# A nanobody against a DsbA family protein from Streptomyces

The target is a DsbA family protein from Streptomyces, possibly one domain of it: MSDSTTTRPVVLDVWCELQCPDCRTALDDVRALRARYGDLLEPRLRHFPLEKHRHAYAAAQAAEEAAEQGAGWPYVEAVLASTEELAARGEPFLVETARALGLDAEEFDTALIDGRHFLTVDADQAEGKAIGVTGTPTYVIDGERFDGGKSQEGLRERVEAVVDRLLGRAPSSK

The binder is a nanobody, and the first template is this sequence: QVQLQESGGGLVQPGGSLRLSCAASGTIIRLLDMGWYRQAPGKERELVASITSDGSTDYAESVEGRFTISRDNVKNTLYLQMNSLKPEDTAMYYCRDWWGRSWGQGTQVTVSS

Computed backbone of the complex, before any changes:
């Protein structure tokens, strides 16, 4: 996209994995930030599957396939709504979720079986490690890393302070 | 690859009406939280109307009561019905999904007497 105005969106990288319940809460924070900043804030999902979560790698690949079918974030939200189901059921849950959303479930299943998106997920994880991500969720904005979870009092306000500074706005009292 | 194509803009007199369309491909619009944005020359792009995947709508104060956002899931198309148009509504109008980075080329709406 070419933007001929003087305003460019602030990019917010959200390092997540789909078996992590705290990432569900982080999406609530991202929604609140988007509601406040609108089009001036661009969230991006970055994959950081945790070793302790058996299905995190498969779920990250599933999110990539959903994105390829044009529904990445809706899929991420649907899976994070039921992290216990993912933990209990694994890939069948991932495919069933795609089907329930109306995505091409056969192509979805093929993508998971073939490891279509494994290298993409692996590259994200390697980059996350290289910049110091050790857990999820982690926010990265303007090169600053904010380790955290859910709606910790200081986390969202710290992100807001950075966004306001980059946009030339007064700090929020929220 | 998600692509969004706006159409339906044009020149209209104050008090007139237009319906904008945003045809989507590479995605299922029913699943998306979508919005219509506008940008007048020299101004920041602003959200004027939004619709969530579950059908909830919201509007900027400046257009509430005059504009209606809707979608047709069969045609995979988002709409903005604009009534009682004012010169202040003159802008390039864009559609975009809430999470994505996809912008269309926009469609120009010009309201002048």
């Amino acid at each position: 996209m070419s933007d001929s105005t003087t305003t460019r969106p602030v990019v917010l990288d959200v390092w997540c994995e789909l078996q992590c319940p705290d990432c569900r809460t982080a999406l609530d924070d991202v929604r609140a930030l988007r509601a406040r900043y609108g089009d001036l804030l661009e969230p991006r999902l970055r994959h950081f599957p945790l070793e302790k979560h058996r299905h995190a790698y498969a779920a990250a690949q599933a999110a990539e396939e959903a994105a390829e079918q044009g529904a990445g974030w809706p899929y991420v939200e649907a899976v994070l709504a039921s992290t216990e189901e993912l933990a209990a059921r694994g890939e069948p849950f991932l495919v069933e979720t795609a089907r329930a959303l109306g995505l091409d479930a056969e192509e979805f299943d093929t993508a998971l079986i073939d490891g279509r998106h494994f290298l993409t997920v692996d590259a994200d994880q390697a980059e996350g490690k290289a910049i110091g991500v050790t857990g999820t969720p982690t926010y990265v904005i303007d090169g600053e890393r904010f380790d955290g979870g859910k709606s910790q009092e200081g986390l969202r306000e710290r992100v807001e302070a950075v966004v306001d500074r980059l946009l030339g706005r007064a700090p929020s009292s929220k | 690859q998600v692509q969004l194509q706006e159409s339906g803009g044009g020149l209209v007199q104050p008090g007139g009406s237009l319906r904008l369309s945003c045809a989507a491909s590479g995605t299922i619009i029913r699943l998306l939280d979508m919005g219509w944005y506008r940008q007048a020359p020299g101004k920041e792009r602003e959200l004027v109307a939004s619709i969530t995947s579950d059908g909830s709508t919201d509007y900027a104060e400046s257009v509430e009561g005059r504009f209606t956002i809707s979608r047709d899931n069969v045609k995979n198309t988002l709409y903005l019905q604009m009534n009682s148009l004012k010169p202040e509504d003159t802008a390039m109008y864009y559609c975009r999904d809430w999470w994505g980075r996809s912008w269309g080329q926009g469609t120009q709406v010009t309201v002048s007497s």

Structures and outcomes here are both computed, not measured, so every statement about binding is a model's prediction rather than a laboratory finding. Residues are numbered sequentially along each chain, not by an antibody scheme.

## CDR1 and CDR3 together

Problem: The first variant carries two mutations in the binder, Ile28 to Asn in CDR1 and Arg101 to Thr in CDR3. The template has no reliably modelled placement on the target, so the contacts of Ile28 and Arg101 are unknown. Where does this variant stand relative to the template in terms of binding the target?

Solution: It is predicted to stand behind the template, which is kept. The variant has no trustworthy placement either. Asn is polar where Ile is greasy, and Thr lacks Arg's charge, but no contacts are available to show which change matters.

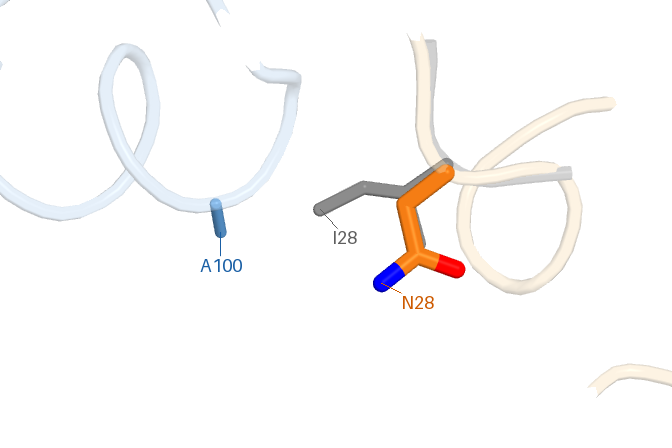
Close-up of Ile28 to Asn, with the old binder laid onto the new pose: old side chain gray, new one orange, and the target's Ala100 blue. The close-ups each come from a single predicted structure, whose polar contacts are dashed; the description keeps to bonds found in a majority of the models.

Problem: The next variant pairs Leu31 to Phe in CDR1 with Arg96 to Lys in CDR3. What either original residue touches is still unresolved. How does the variant bind the target compared with the template?

Solution: It is predicted to bind more weakly, so the template stays. Phe is bulkier than Leu, while Lys keeps Arg's positive charge. With no dependable pose for the variant, the contacts cannot explain the result.

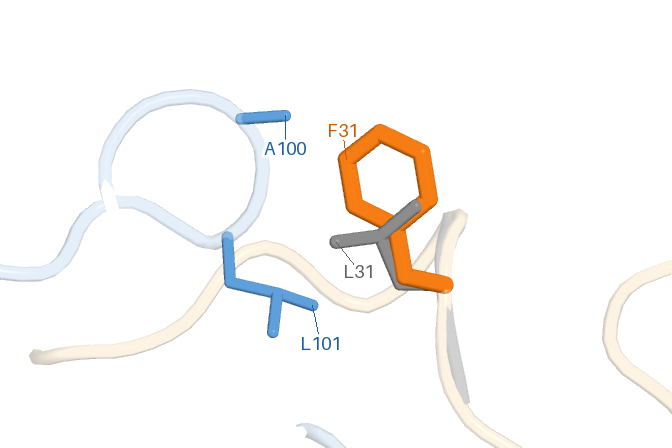
Close-up of Leu31 to Phe, with the old binder laid onto the new pose and the target's Ala100 and Leu101 drawn.

Problem: Two CDR1 mutations come next, Leu31 to Val and Asp33 to His. The first trims a nonpolar side chain; the second removes a negative charge. The partners of Leu31 and Asp33 are not yet known. Better, worse or tie?

Solution: Worse, by prediction, and the template is unchanged. The variant's position on the target remains uncertain, so neither the trimmed side chain nor the lost charge can be singled out.

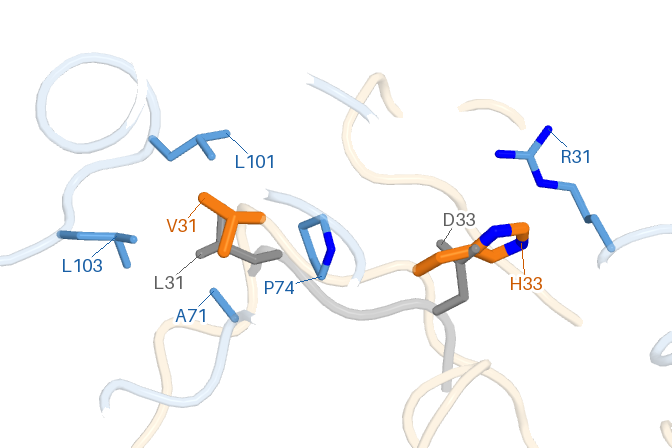
Close-up of Leu31 to Val and Asp33 to His, with the target's Arg31, Ala71, Pro74, Leu101 and Leu103 drawn.

Problem: This variant has three mutations: Arg30 to Thr and Leu31 to Gln in CDR1, and Arg96 to Phe in CDR3. Again, the template offers no firm contacts for the original residues. Where does the variant stand relative to the template?

Solution: Behind it, according to the model, so the template carries on. Two positive charges disappear and a nonpolar side chain becomes polar, yet no reliable contacts emerge to connect any of these changes to the outcome.

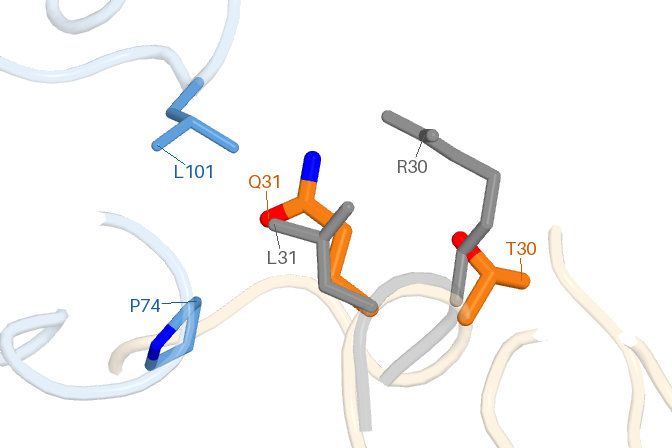
Close-up of Leu31 to Gln and Arg30 to Thr, with the old binder laid onto the new pose and the target's Pro74 and Leu101 drawn.

Problem: Now Gly26 to Tyr, at the start of CDR1, is combined with Arg101 to Lys in CDR3. Gly26 has no side chain to lose, and Arg101 has no established partner. How does this variant bind compared with the template?

Solution: More weakly, the model predicts, and the template is retained. Tyr adds a large ring, while Lys preserves the charge at 101. The placement is too uncertain to say whether that ring is the problem.

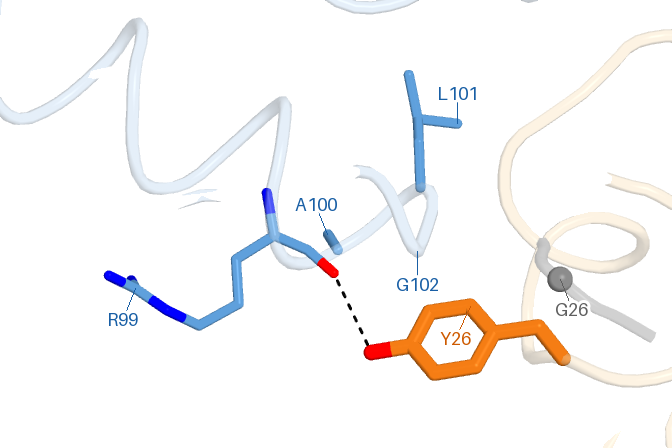
Close-up of Gly26 to Tyr, with the old binder laid onto the new pose and the target's Arg99, Ala100, Leu101 and Gly102 drawn.

## The aromatic stretch of CDR3 and its CDR1 neighbors

Problem: Both mutations here lie in CDR3: Trp98 to Phe and Arg101 to Gly. One swaps a large aromatic ring for a smaller one; the other removes a charged side chain. Their original contacts are unresolved. Better, worse or tie?

Solution: Far better, by prediction, and this variant becomes the template. The model now gives a confident pose. Phe98 packs against the target's Arg31, Arg34 and Ala35, and its backbone hydrogen-bonds to Arg34. Gly101 makes no lasting contact. Phe's nonpolar ring probably suits this surface, but the two mutations came together and cannot be credited separately.

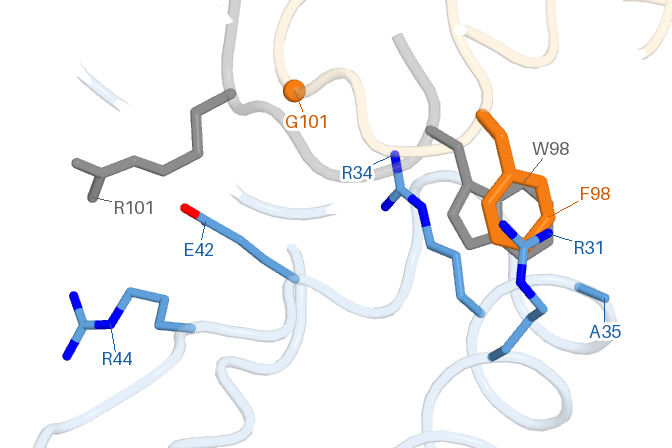
Close-up of Trp98 to Phe and Arg101 to Gly, with the target's Arg31, Arg34, Ala35, Glu42 and Arg44 drawn.

Problem: Thr27 to Leu in CDR1 is joined by Phe98 to Arg in CDR3. In the template, Thr27's side chain hydrogen-bonds to the backbone of the target's Gly70 and packs there, while Phe98 lies against Arg31, Arg34 and Ala35. Where does the variant stand relative to the template?

Solution: Far behind, the model predicts, so the template holds. The confident pose disappears. Arg98 would bring positive charge toward two target arginines, a likely source of repulsion, though losing Thr27 may also contribute.

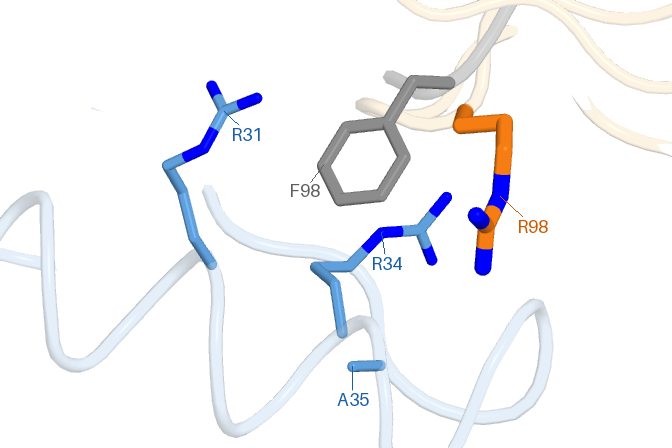
Close-up of Phe98 to Arg, with the target's Arg31, Arg34 and Ala35 drawn.

Problem: Two CDR1 mutations follow, Ile28 to Leu and Leu31 to Asp. Ile28 packs on the target's Leu103, and Leu31 on Pro74 and Leu101. How does the variant bind compared with the template?

Solution: Much more weakly, by prediction, and the template is kept. No confident pose survives. Asp would put a negative charge against nonpolar Pro74 and Leu101, a probable mismatch, but the change at 28 is not tested separately.

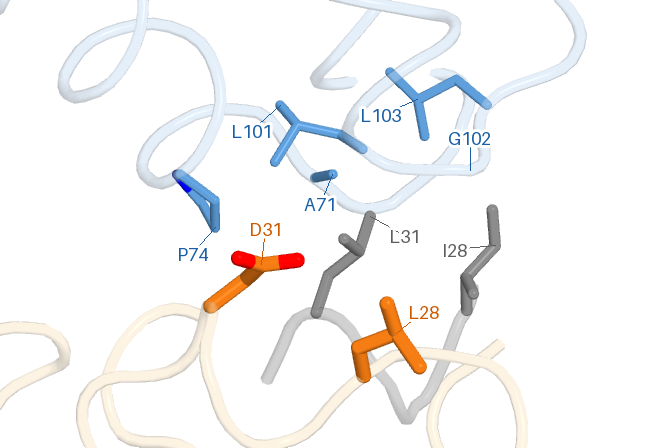
Close-up of Leu31 to Asp and Ile28 to Leu, with the target's Ala71, Pro74, Leu101, Gly102 and Leu103 drawn.

Problem: This variant combines Asp33 to Asn in CDR1 with Phe98 to Trp and Gly100 to Ile in CDR3. Asp33 forms a salt bridge with the target's Arg31. Phe98 packs on Arg31, Arg34 and Ala35, and the backbones of both Phe98 and Gly100 hydrogen-bond to Arg34. Better, worse or tie?

Solution: Far worse, as predicted, so the template remains. The pose is no longer reliable. Neutral Asn cannot replace Asp's salt bridge, which may be part of the loss; the shares of the two CDR3 mutations are unknown.

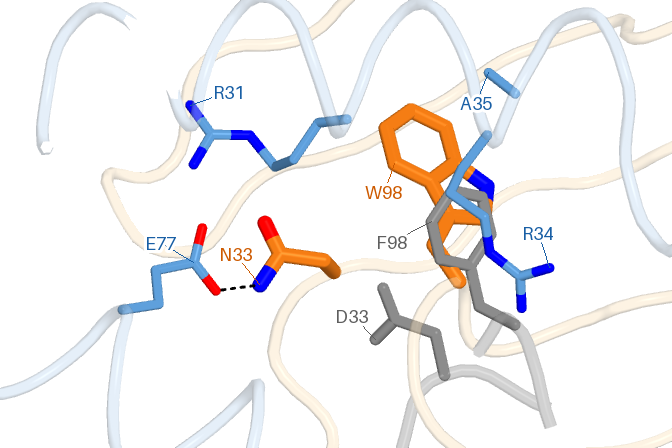
Close-up of Phe98 to Trp and Asp33 to Asn, with the target's Arg31, Arg34, Ala35 and Glu77 drawn.

## Along CDR1 and across to CDR3

Problem: Three mutations arrive together: Thr27 to Val and Leu31 to Ala in CDR1, and Gly101 to Thr in CDR3. Thr27 bonds to Gly70's backbone, Leu31 packs on the target's Pro74 and Leu101, and Gly101 has no steady partner. Where does the variant stand relative to the template?

Solution: Ahead, the model predicts, and it becomes the template. Val27 holds no steady contact, Ala31 only grazes Ala71, Pro74, Leu101 and Leu103, and Thr101 lightly meets Arg34 and Asp39. The pose shifts: Leu32 now packs on Ala71 and Leu47 on Ala35, while Asp33 nears Glu77, an unfavorable like charge. Val2 loses Gly70 and Trp103 loses Asp39. Smaller Ala31 may permit the shift, but the contacts do not clearly explain the gain.

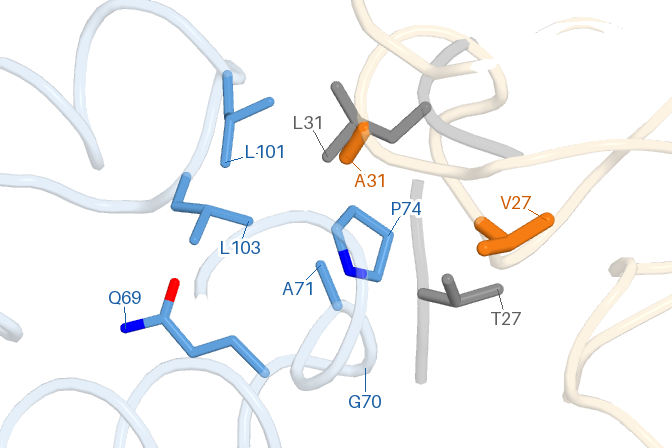
Close-up of Leu31 to Ala and Thr27 to Val, with the target's Gln69, Gly70, Ala71, Pro74, Leu101 and Leu103 drawn.

Problem: Leu32 to Phe in CDR1 is paired with Trp99 to Tyr in CDR3. Leu32 packs on the target's Ala71. Trp99 packs on Val30, Arg31, Arg34, Pro43 and Trp73, and its backbone hydrogen-bonds to Arg34. How does the variant bind compared with the template?

Solution: Much more weakly, by prediction, leaving the template in place. The model loses its confident pose. Tyr's smaller ring may fill Trp99's broad contact area less well, though Phe32 could equally be involved.

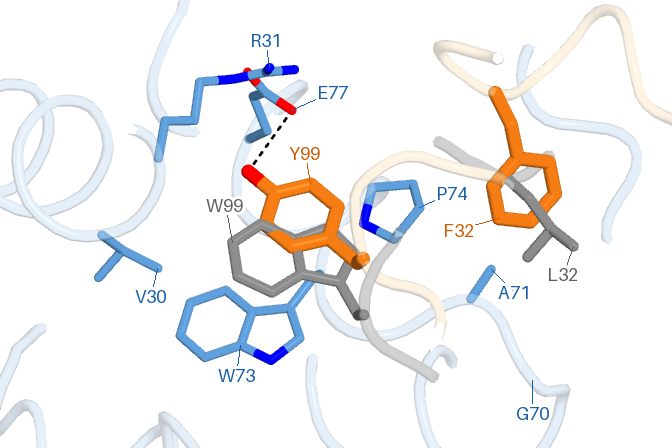
Close-up of Trp99 to Tyr and Leu32 to Phe, with the target's Val30, Arg31, Gly70, Ala71, Trp73, Pro74 and Glu77 drawn.

Problem: The mutations are Leu32 to Ile and Asp33 to Ser in CDR1, plus Thr52 to Ser in CDR2. Leu32 packs on the target's Ala71, Asp33 sits near like-charged Glu77, and Thr52 lightly touches Arg31. Better, worse or tie?

Solution: Far worse, the model predicts, and the template is retained. Ile32 moves to Pro74, Ser33 hydrogen-bonds to Glu77, and Ser52 has no steady contact. As the pose shifts, Ile28 packs on Leu101 and forms a backbone-to-backbone hydrogen bond with it, and Trp99 reaches Leu27, but Phe98's backbone bond to Arg34 is lost. That loss may matter; otherwise the contacts do not explain so large a drop.

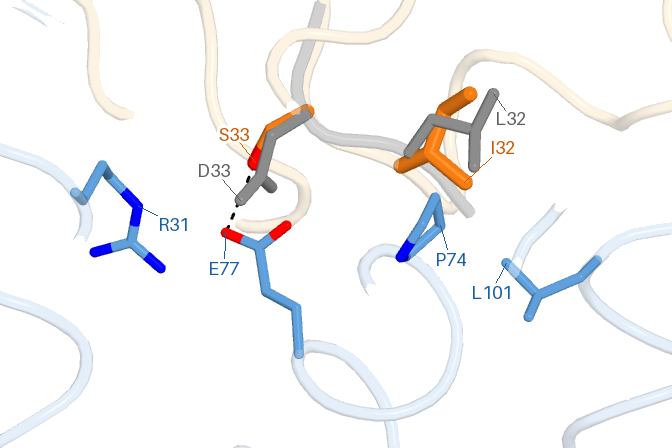
Close-up of Leu32 to Ile and Asp33 to Ser, with the old binder laid onto the new pose and the target's Arg31, Pro74, Glu77 and Leu101 drawn.

## CDR1 beside Ala100 to Leu103

Problem: Ile28 to Arg and Arg30 to Leu both fall in CDR1. Ile28 lightly touches the target's Gly102, and Arg30 brushes Ala100, Leu101 and Gly102. Where does the variant stand relative to the template?

Solution: Ahead, by prediction, so it becomes the template. Arg28's side chain hydrogen-bonds to Ala100's backbone; the residue also packs on Leu101 and Gly102 and shares a backbone-to-backbone bond with Leu101. Leu30 has no steady contact. Elsewhere, Val2 gains a backbone-to-backbone bond with Gln69 and packs on Gly70, and Val27 packs on Leu103. Leu32 leaves Ala71, Leu47 leaves Ala35, and Trp99 loses its backbone bond to Arg34. Arg28's long polar side chain plausibly helps, although Leu30 came with it.

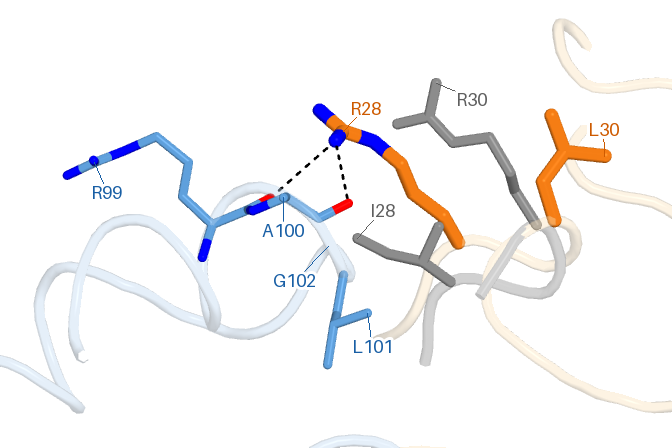
Close-up of Ile28 to Arg and Arg30 to Leu, with the old binder laid onto the new pose and the target's Arg99, Ala100, Leu101 and Gly102 drawn.

Problem: Arg28 to Ile is combined with Ala31 to Ile, both in CDR1. Arg28 has the bonds and packing just described, and Ala31 packs on the target's Leu101. How does the variant bind compared with the template?

Solution: Much more weakly, the model predicts, and the template stands. Ile28 packs only on Gly102, Ile31 still packs on Leu101, and Val27 loses Leu103. Ile's side chain cannot hydrogen-bond, which probably contributes, but the added bulk at 31 is not ruled out.

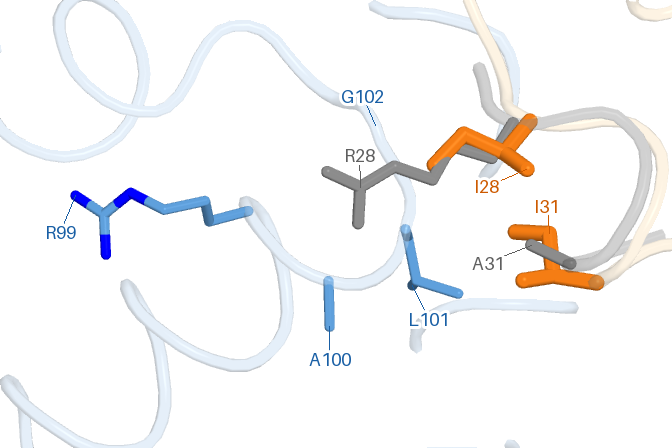
Close-up of Arg28 to Ile and Ala31 to Ile, with the target's Arg99, Ala100, Leu101 and Gly102 drawn.

Problem: Three CDR1 mutations are made: Gly26 to Gln, Ala31 to Arg and Leu32 to Arg. Gly26 lightly touches the target's Gly102 and Leu103, Ala31 packs on Leu101, and Leu32 packs on Pro74. Better, worse or tie?

Solution: Far worse, by prediction, so the template is unchanged. Gln26 has no steady contact, Arg31 keeps Leu101, and Arg32 only skims Gly70, Ala71, Pro74 and Leu103. Leu47 regains Ala35 and Trp99 its backbone bond to Arg34, but Val2 loses Gln69 and Gly70, and Val27 loses Leu103. Charged Arg32 is probably a poorer match than Leu for nonpolar Pro74, though its share is not isolated.

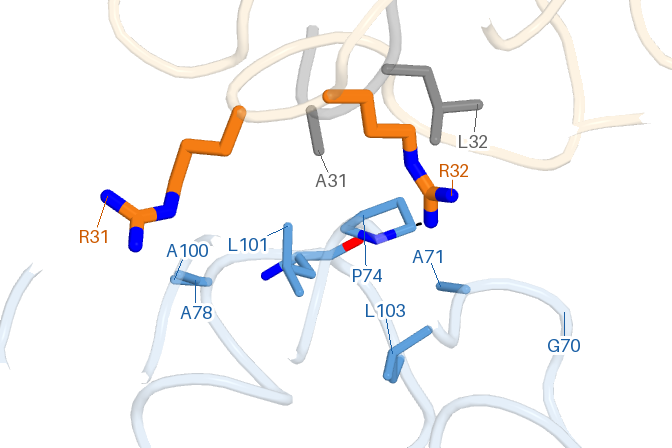
Close-up of Ala31 to Arg and Leu32 to Arg, with the target's Gly70, Ala71, Pro74, Ala78, Ala100, Leu101 and Leu103 drawn.

## The whole interface

The overall best is the variant that introduced Arg28 and Leu30, predicted to be far better than the starting design: QVQLQESGGGLVQPGGSLRLSCAASGVRILALDMGWYRQAPGKERELVASITSDGSTDYAESVEGRFTISRDNVKNTLYLQMNSLKPEDTAMYYCRDFWGTSWGQGTQVTVSS

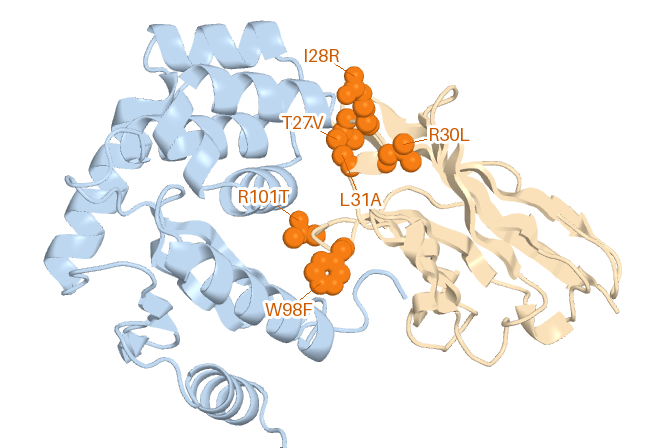
The whole final complex, with the target pale blue, the binder pale orange, and the side chains that differ from the start shown as orange spheres.

What does this target want from a binder? In CDR3, the predictions favor Phe98 against Arg31, Arg34 and Ala35, and Trp99 across Val30, Arg31, Arg34, Pro43, Trp73, Pro74 and Glu77, with a hydrogen bond to Glu77. Gly100 offers a backbone bond to Arg34. Arg96 forms a salt bridge with Asp39 despite nearby Arg34. Positive charge at 98 looks risky, as does a smaller ring at 99.

In CDR1, they favor Arg28 for the backbone of Ala100, small Ala31 beside Leu101, and nonpolar Leu32 on Pro74. Asp33 pairs with Arg31, at the cost of lying near Glu77; His, Asn and Ser there all appear in weaker predicted variants. Val27 on Leu103 and Val2 on Gln69 and Gly70 add support at the edge.

Avoid charge at 32, and be wary of bulk or charge at 31. These remain leanings, not rules: every variant combined mutations, so no single position has been proved decisive.